Side-chain changes in a minibinder against signal peptidase I

The target is signal peptidase I from Eubacteriales, possibly a single domain of it. Enzymes of this family cleave signal peptides from exported proteins. The binder is an 80-residue miniprotein.

Target sequence: MEPSYHNMQLVVLNKIDRLYQLGDVIAFQCKELNSVLVKRIVAGEGDTAYIRNGTLYVNGVESLFYPPEAFLYSGLLEEPIQLGKGEYLVIGDNLSESRDSRYPEVGVVKTGTIIGKICR

Starting binder sequence: DKKDLKLFERLSKLFKEFAKEYIKKGGSKDKKEVARDFRKYLRKKGVSEKEIERFFSILEEKNLSLLMVDKEGGIDLGIN

Modelled complex:
């Protein structure tokens, strides 16, 4: 396991803007991991998302946030997830190492857990 | 204002340098202690008290946090 300090990035978190949109990178509290996580919103309110043959689909359309066949692990997204109000799915940019909405301990992210958006 | 932007960018870069060393040494994860230790670091680097105070005022006024994020998306250190 590499020391994390060699791969760390400095980010600036804006805590005022509470309009969360597809593609936004957010910081949110994850109770199961007792940690704050930084992940990208790939699906939000009203969307249905799933991973099929390693490709993320949102509302039946291939997502543009990741290359096709990029997902070696589908997790919870092996089955379609329908999102309601204040509900989001998040995926990390490093797919092999990210603990994100594919995992039960993260799952669906609710608005009340979101701390802010990365502005840089 | 352009002075504030330059100050913020410069001190944010210093935070990145501070944080890498601070994390390596097993420094505190408590935000108040991190801020205190970062202020001490800035003084050691010759940053004036006026510049230090302005930097933290910018964080408060704009409701910003500085975070060090690993490639897994976890937060290793933060201030504000």
């Amino acid at each position: 396991m590499e020391p994390s300090y060699h791969n760390m990035q400095l980010v600036v978190l804006n805590k005022i803007d509470r309009l969360y949109q597809l593609g936004d990178v957010i910081a949110f509290q994850c109770k199961e991991l007792n940690s704050v996580l930084v992940k990208r919103i790939v699906a939000g309110e009203g969307d249905t998302a799933y991973i099929r043959n390693g490709t993320l689909y949102v509302n039946g359309v291939e997502s543009l946030f990741y290359p096709p066949e990029a997902f070696l692990y589908s997790g919870l997204l092996e089955e379609p997830i329908q999102l309601g109000k204040g509900e989001y799915l998040v995926i990390g940019d490093n797919l092999s190492e990210s603990r994100d909405s594919r995992y039960p301990e993260v799952g669906v992210v609710k608005t009340g857990t979101i701390i802010g958006k990365i502005c840089r | 204002d352009k002075k504030d932007l330059k100050l913020f960018e410069r001190l944010s870069k210093l935070f990145k340098e501070f944080a890498k060393e601070y994390i390596k040494k097993g420094g505190s994860k408590d935000k108040k202690e991190v801020a205190r230790d970062f202020r001490k670091y800035l003084r050691k680097k010759g940053v004036s008290e006026k510049e230090i105070e302005r930097f933290f005022s910018i964080l408060e006024e704009k409701n910003l946090s500085l975070l060090m994020v690993d490639k897994e998306g976890g937060i290793d250190l933060g201030i504000n």

The site centres on two strands of the target, one running from Q9 to N14 and the other from S35 to K39, with Y5, N7, M8, K15, I16 and E97 around them. The binder's first strand pairs with the former through backbone hydrogen bonds, and the loop that follows reaches the latter. The binder's first helix lies against target Y5, M8, L10 and V12.

All structures and outcomes here come from computation, and none has been measured by experiment. Each round makes one change to the parent sequence, meaning the best design so far, and is judged against it.

Round 1. K16Y replaces a lysine in the binder's first helix that rests against target L10. The predicted verdict is that binding holds steady, so the parent stays. The tyrosine also rests on L10, while binder K24 loses touch with target Y5. An aromatic ring can probably supply the same nonpolar surface as the hydrocarbon stem of lysine.

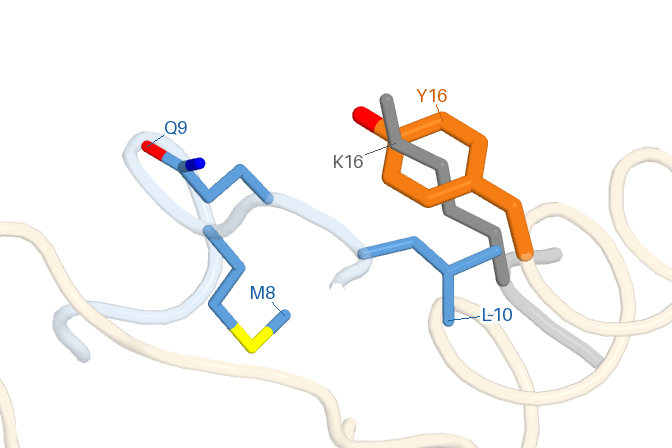
K16Y beside target M8, Q9 and L10, with the old side chain in gray, the new one in orange and target residues in blue. Here and below, any dashes link polar atoms that lie close in one sampled model; the description keeps to bonds found in a majority of the models.

Round 2. V34T alters a valine in the binder's second helix that has no persistent contact with the target. Variant and parent are predicted to bind about equally, and the change is not kept. Threonine makes no lasting contact either. It resembles valine in shape, and its hydroxyl is presumably too far from the target to matter.

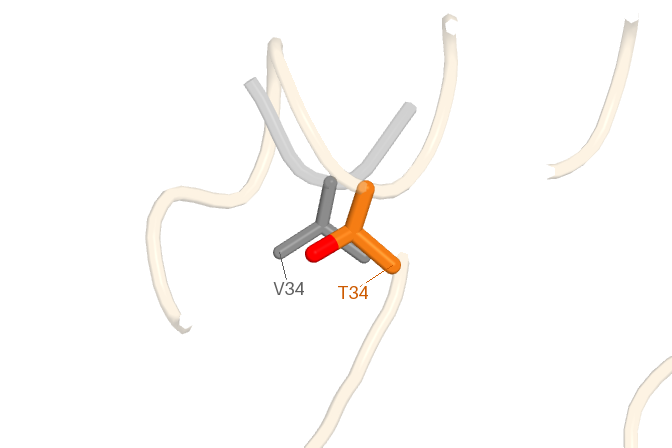
V34T, with no target residue near enough to be drawn.

Round 3. V69Q falls in the binder's first strand, where valine forms a backbone hydrogen bond with target Q9 and sits against target V11 and V38. The change is notable for greatly impairing predicted binding, and it is discarded. The variant cannot be placed reliably on the target. A long polar side chain is probably ill suited to the nonpolar surface between the two valines.

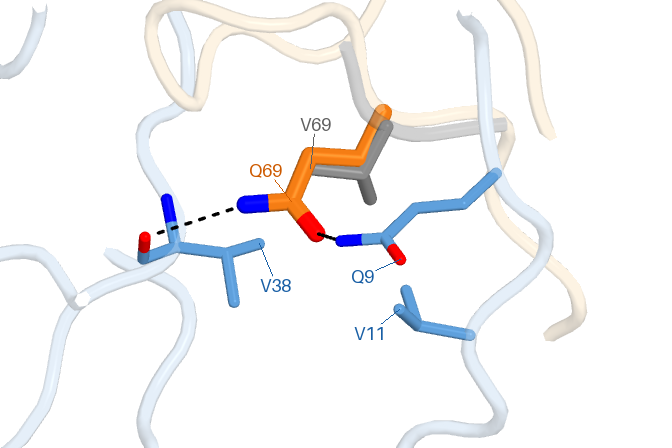
V69Q with target Q9, V11 and V38.

Round 4. M68W puts tryptophan in place of the neighbouring binder methionine, which lies on target M8 and L10. Much weaker binding is computed, and methionine stays. No dependable bound arrangement emerges, so the new contacts are unknown. A rigid double ring may be too bulky for a space to which flexible methionine can adapt.

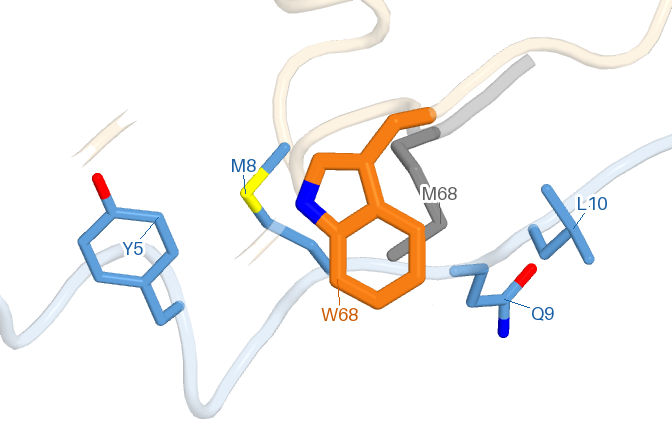
M68W with target Y5, M8, Q9 and L10.

Round 5. G74E adds a side chain in the binder's loop, where glycine only grazes target V36. Predicted affinity improves, and the variant becomes the parent sequence. Glutamate leans on target L37, and binder I75 gains a backbone hydrogen bond with target V36. The benefit plausibly comes from the glutamate's hydrocarbon stem and from fuller pairing with this target strand, since no salt bridge appears.

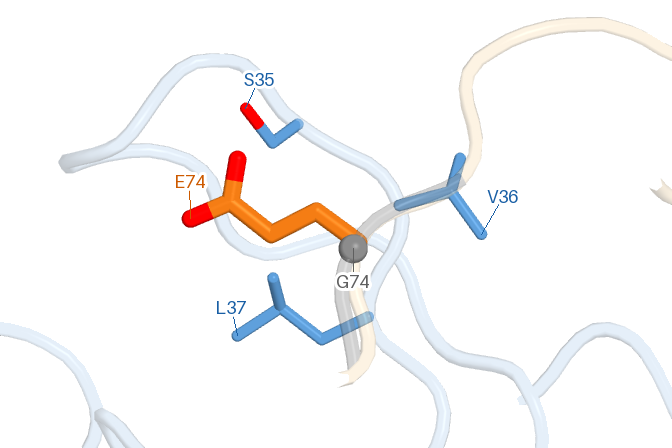
G74E with target S35, V36 and L37.

Round 6. V69A shortens the binder valine that bonds to the backbone of target Q9 and touches target V11 and V38. The variant's modelled grip is looser than the parent's, so it is dropped. Alanine keeps the backbone bond but reaches neither valine. New contacts from binder M68 to target Q9 and from binder E74 to target S35 do not compensate. Together with V69Q, this suggests that the position needs a nonpolar side chain large enough to fill the gap.

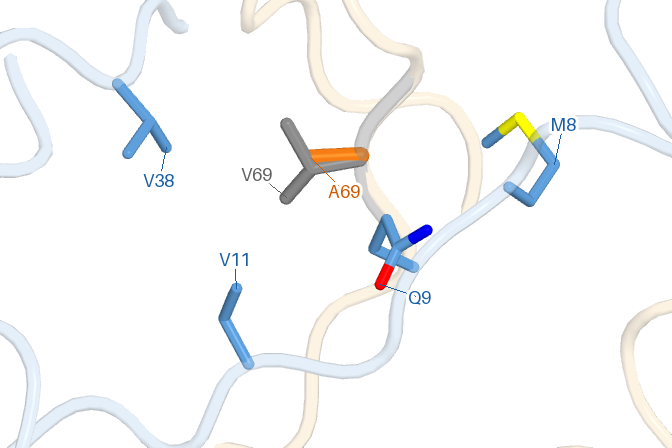
V69A with target M8, Q9, V11 and V38.

Round 7. I23V trims an isoleucine in the binder's first helix that contacts target M8. The computed verdict is little change in binding, and the parent stands. Valine still meets M8, binder K20 now joins it there, and binder M68 touches target Q9. The lost methyl group appears dispensable.

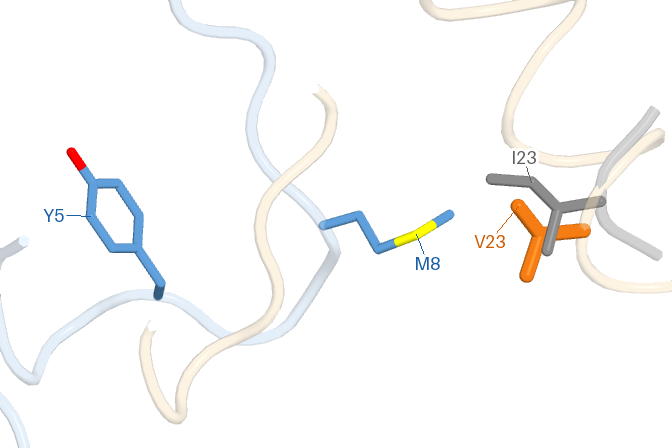
I23V with target Y5 and M8.

Round 8. G73L replaces the binder loop glycine whose backbone hydrogen-bonds to that of target V38. Against the parent, the variant is predicted to bind far more weakly, and it is rejected. Its position on the target is left uncertain. Glycine allows close approach and backbone angles that other residues disfavor, and leucine may interfere with either.

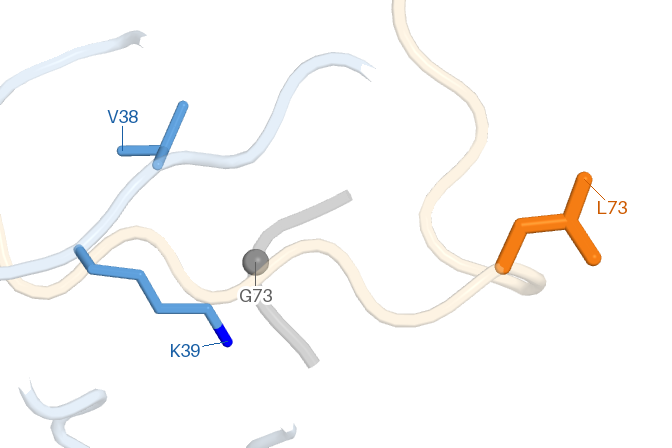
G73L laid onto the parent's pose, with target V38 and K39.

Round 9. K16Y is tried on the parent that now carries G74E, in which the binder lysine still touches target L10. The change is notable for leaving predicted binding essentially where it was, and it is not adopted. Tyrosine keeps the L10 contact and adds a hydrogen bond to the backbone of target M8. Such a bond may gain little if it merely replaces one to water.

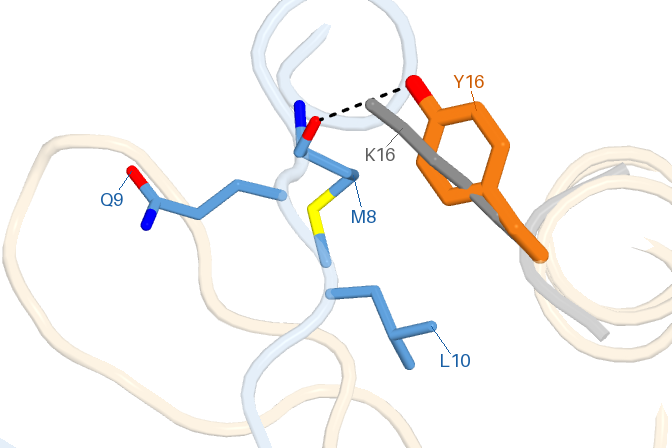
K16Y with target M8, Q9 and L10.

Round 10. F8Y adds a hydroxyl to the phenylalanine in the binder's first helix that presses on target V12. The computation gives weaker binding, so phenylalanine is retained. Tyrosine only brushes V12, although binder M68 picks up target Q9. Accommodating the polar hydroxyl probably shifts the ring away from its nonpolar partner.

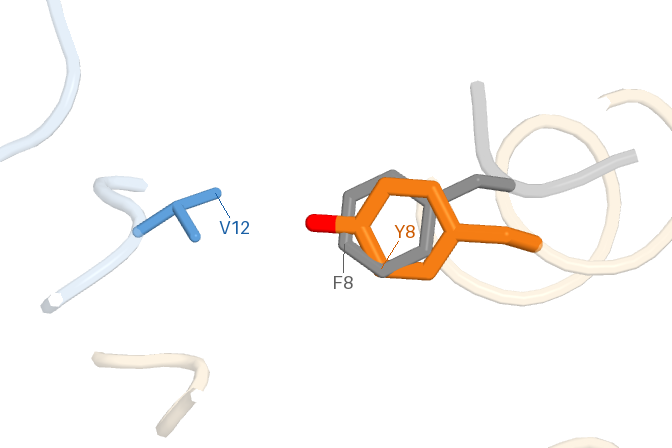
F8Y with target V12.

Round 11. D70N neutralizes a binder loop aspartate that has only a glancing contact with target M8. Affinity is predicted to improve, and D70N joins G74E in the parent sequence. Asparagine merely skims target S4 and M8, so the contacts do not explain the gain. One possibility is that a neutral amide costs less than a carboxylate to shield partly from water.

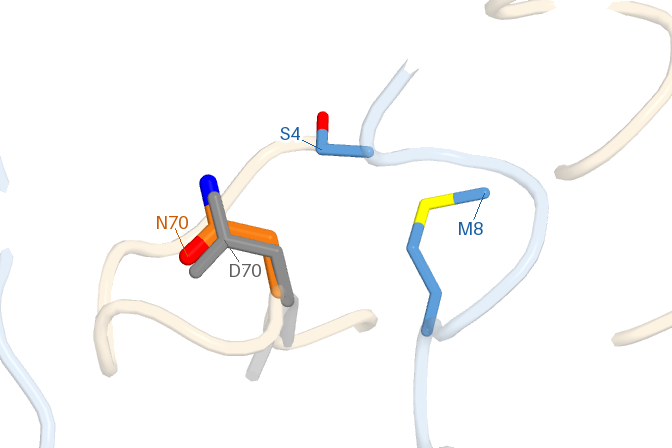
D70N with target S4 and M8.

Round 12. K16Y is now made on the parent with both G74E and D70N, again replacing the binder lysine that lies against target L10. The expected grip is neither appreciably tighter nor looser, and lysine remains. Tyrosine touches L10 without the hydrogen bond of round 9. Across these backgrounds, the two residues seem interchangeable as cover for L10.

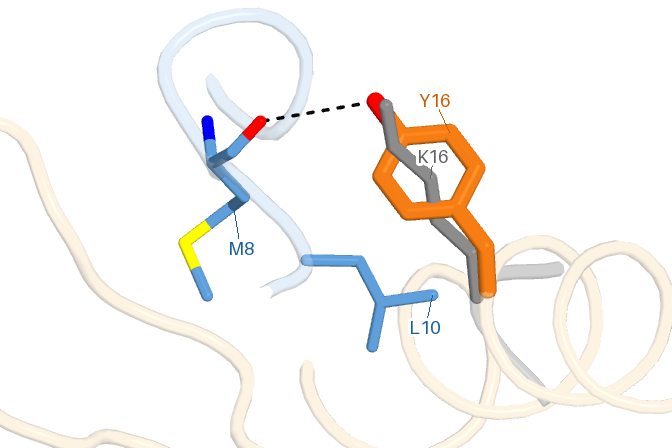
K16Y with target M8 and L10.

Round 13. M68N substitutes a short polar residue for the binder methionine spanning target M8 and L10. The verdict is a large loss of predicted binding, and the parent is unchanged. Asparagine touches M8 but not L10. Binder L66 shifts its contact from target V12 to L10, and binder I23 loses target M8. With tryptophan also faring badly, the site seems to require methionine's combination of reach, flexibility and nonpolar character.

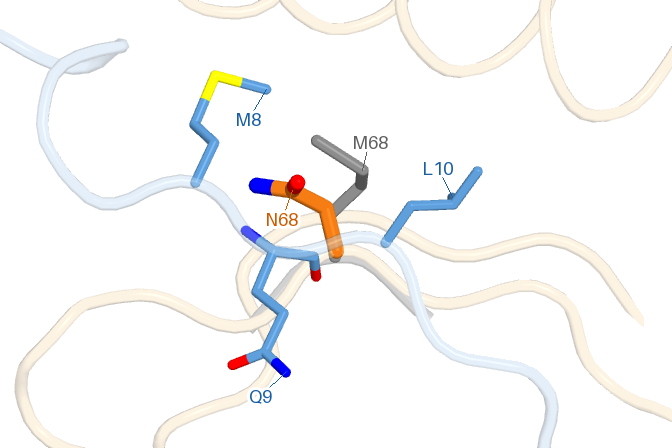
M68N with target M8, Q9 and L10.

Round 14. F8L exchanges the binder ring resting on target V12 for a smaller aliphatic group. The variant is modelled as binding much more weakly than the parent and is set aside. Leucine has no stable contact with the target. Hydrophobicity alone is apparently insufficient: leucine seems too short and tyrosine too polar at its tip to sit as phenylalanine does.

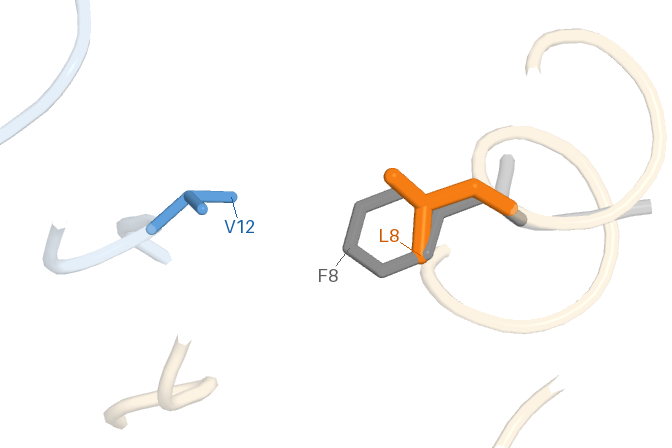
F8L with target V12.

Round 15. K62Q removes a positive charge from the binder's third helix, where lysine just reaches target I16. The change is of interest because it scarcely moves predicted binding, and it is not carried forward. Glutamine grazes I16 in the same way, and binder K24 loses target Y5. This peripheral position probably contributes little with either residue.

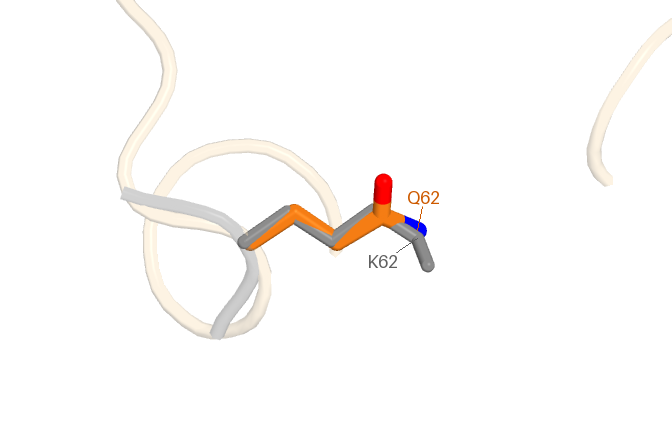
K62Q, with no target residue close enough to be shown.

Round 16. L67F enlarges a leucine in the binder's first strand that shares a backbone hydrogen bond with target V11 and nestles against target V11 and L13. Far weaker binding is computed, and leucine stays. Phenylalanine preserves the backbone bond and the L13 contact but no longer packs against V11, while binder M68 gains target Q9. The flat ring probably fits this surface less closely than a branched side chain.

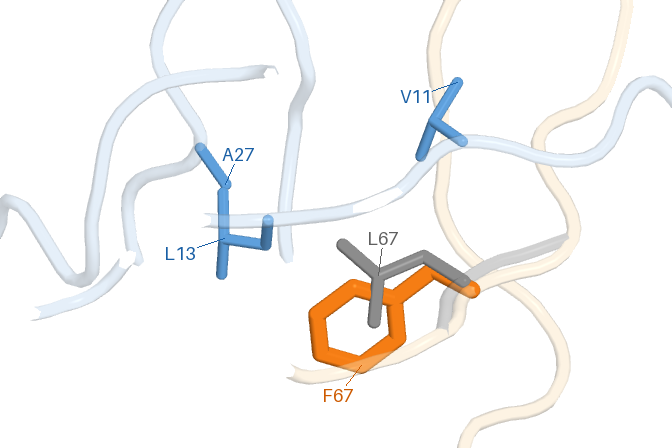
L67F with target V11, L13 and A27.

Round 17. I75V shortens the binder loop isoleucine that bonds to the backbone of target V36 and touches target V36 and V38. Predicted affinity improves, and the change enters the parent sequence. Valine keeps both the bond and the packing with V36 but gives up V38. The contacts alone do not account for the improvement, though the smaller side chain may let the loop settle with less crowding.

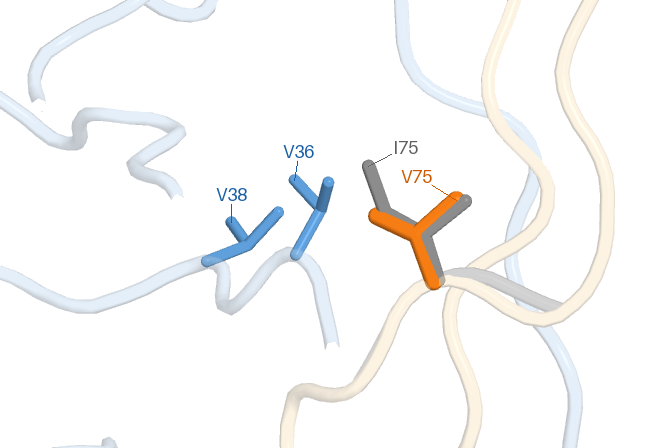
I75V with target V36 and V38.

Round 18. L67Q places a polar amide where the binder leucine bonds to target V11 and lies against target V11 and L13. The predicted grip is much looser, so the parent is kept. Glutamine retains these local contacts, but binder N63 loses its packing on target K15, binder S65 its hydrogen bond to K15, and binder K71 its backbone hydrogen bond to target N94. Burying an amide against nonpolar residues is probably costly. Taken with L67F, this suggests that both shape and hydrophobicity matter here.

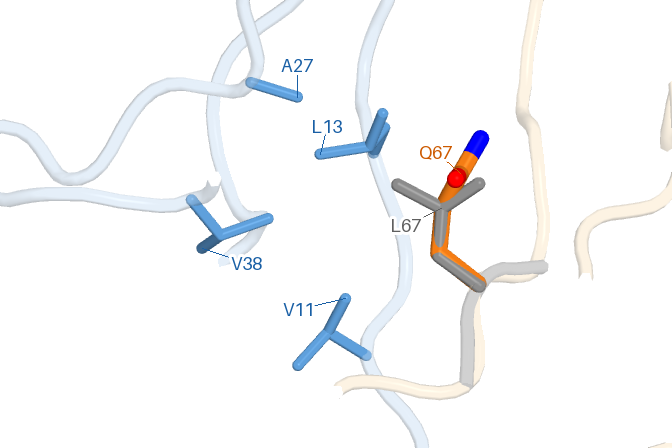
L67Q with target V11, L13, A27 and V38.

The best design overall carries D70N, G74E and I75V, all in the loop after the binder's first strand. It is predicted to bind far better than the starting design, and its interface is modelled with confidence.

Final binder sequence: DKKDLKLFERLSKLFKEFAKEYIKKGGSKDKKEVARDFRKYLRKKGVSEKEIERFFSILEEKNLSLLMVNKEGEVDLGIN

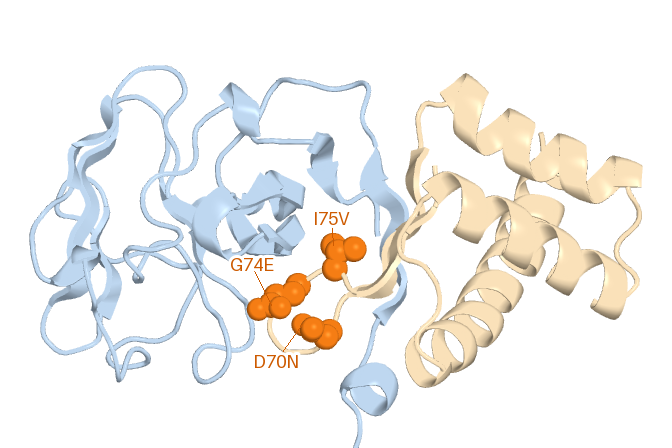
The final complex, with the target in pale blue, the binder in pale orange and the side chains that differ from the start as orange spheres.

The predictions favor a binder that pairs its backbone with target Q9, V11, L13 and K15 and covers the adjoining nonpolar surface with closely fitted side chains. In the binder, that means leucine at 67 against target V11 and L13, methionine at 68 across target M8 and L10, valine at 69 against target V38, and phenylalanine at 8 on target V12. In the binder's loop, they favor neutral asparagine at 70, glycine at 73 for pairing with target V38, glutamate at 74 against target L37, and valine at 75 on target V36. Binder positions 16, 23, 34 and 62 tolerate the replacements tried, without predicted gain.

The changes to avoid in the binder, by the same predictions, are polar groups at 8, 67, 68 and 69, bulkier side chains at 67, 68 and 73, and smaller ones at 8 and 69.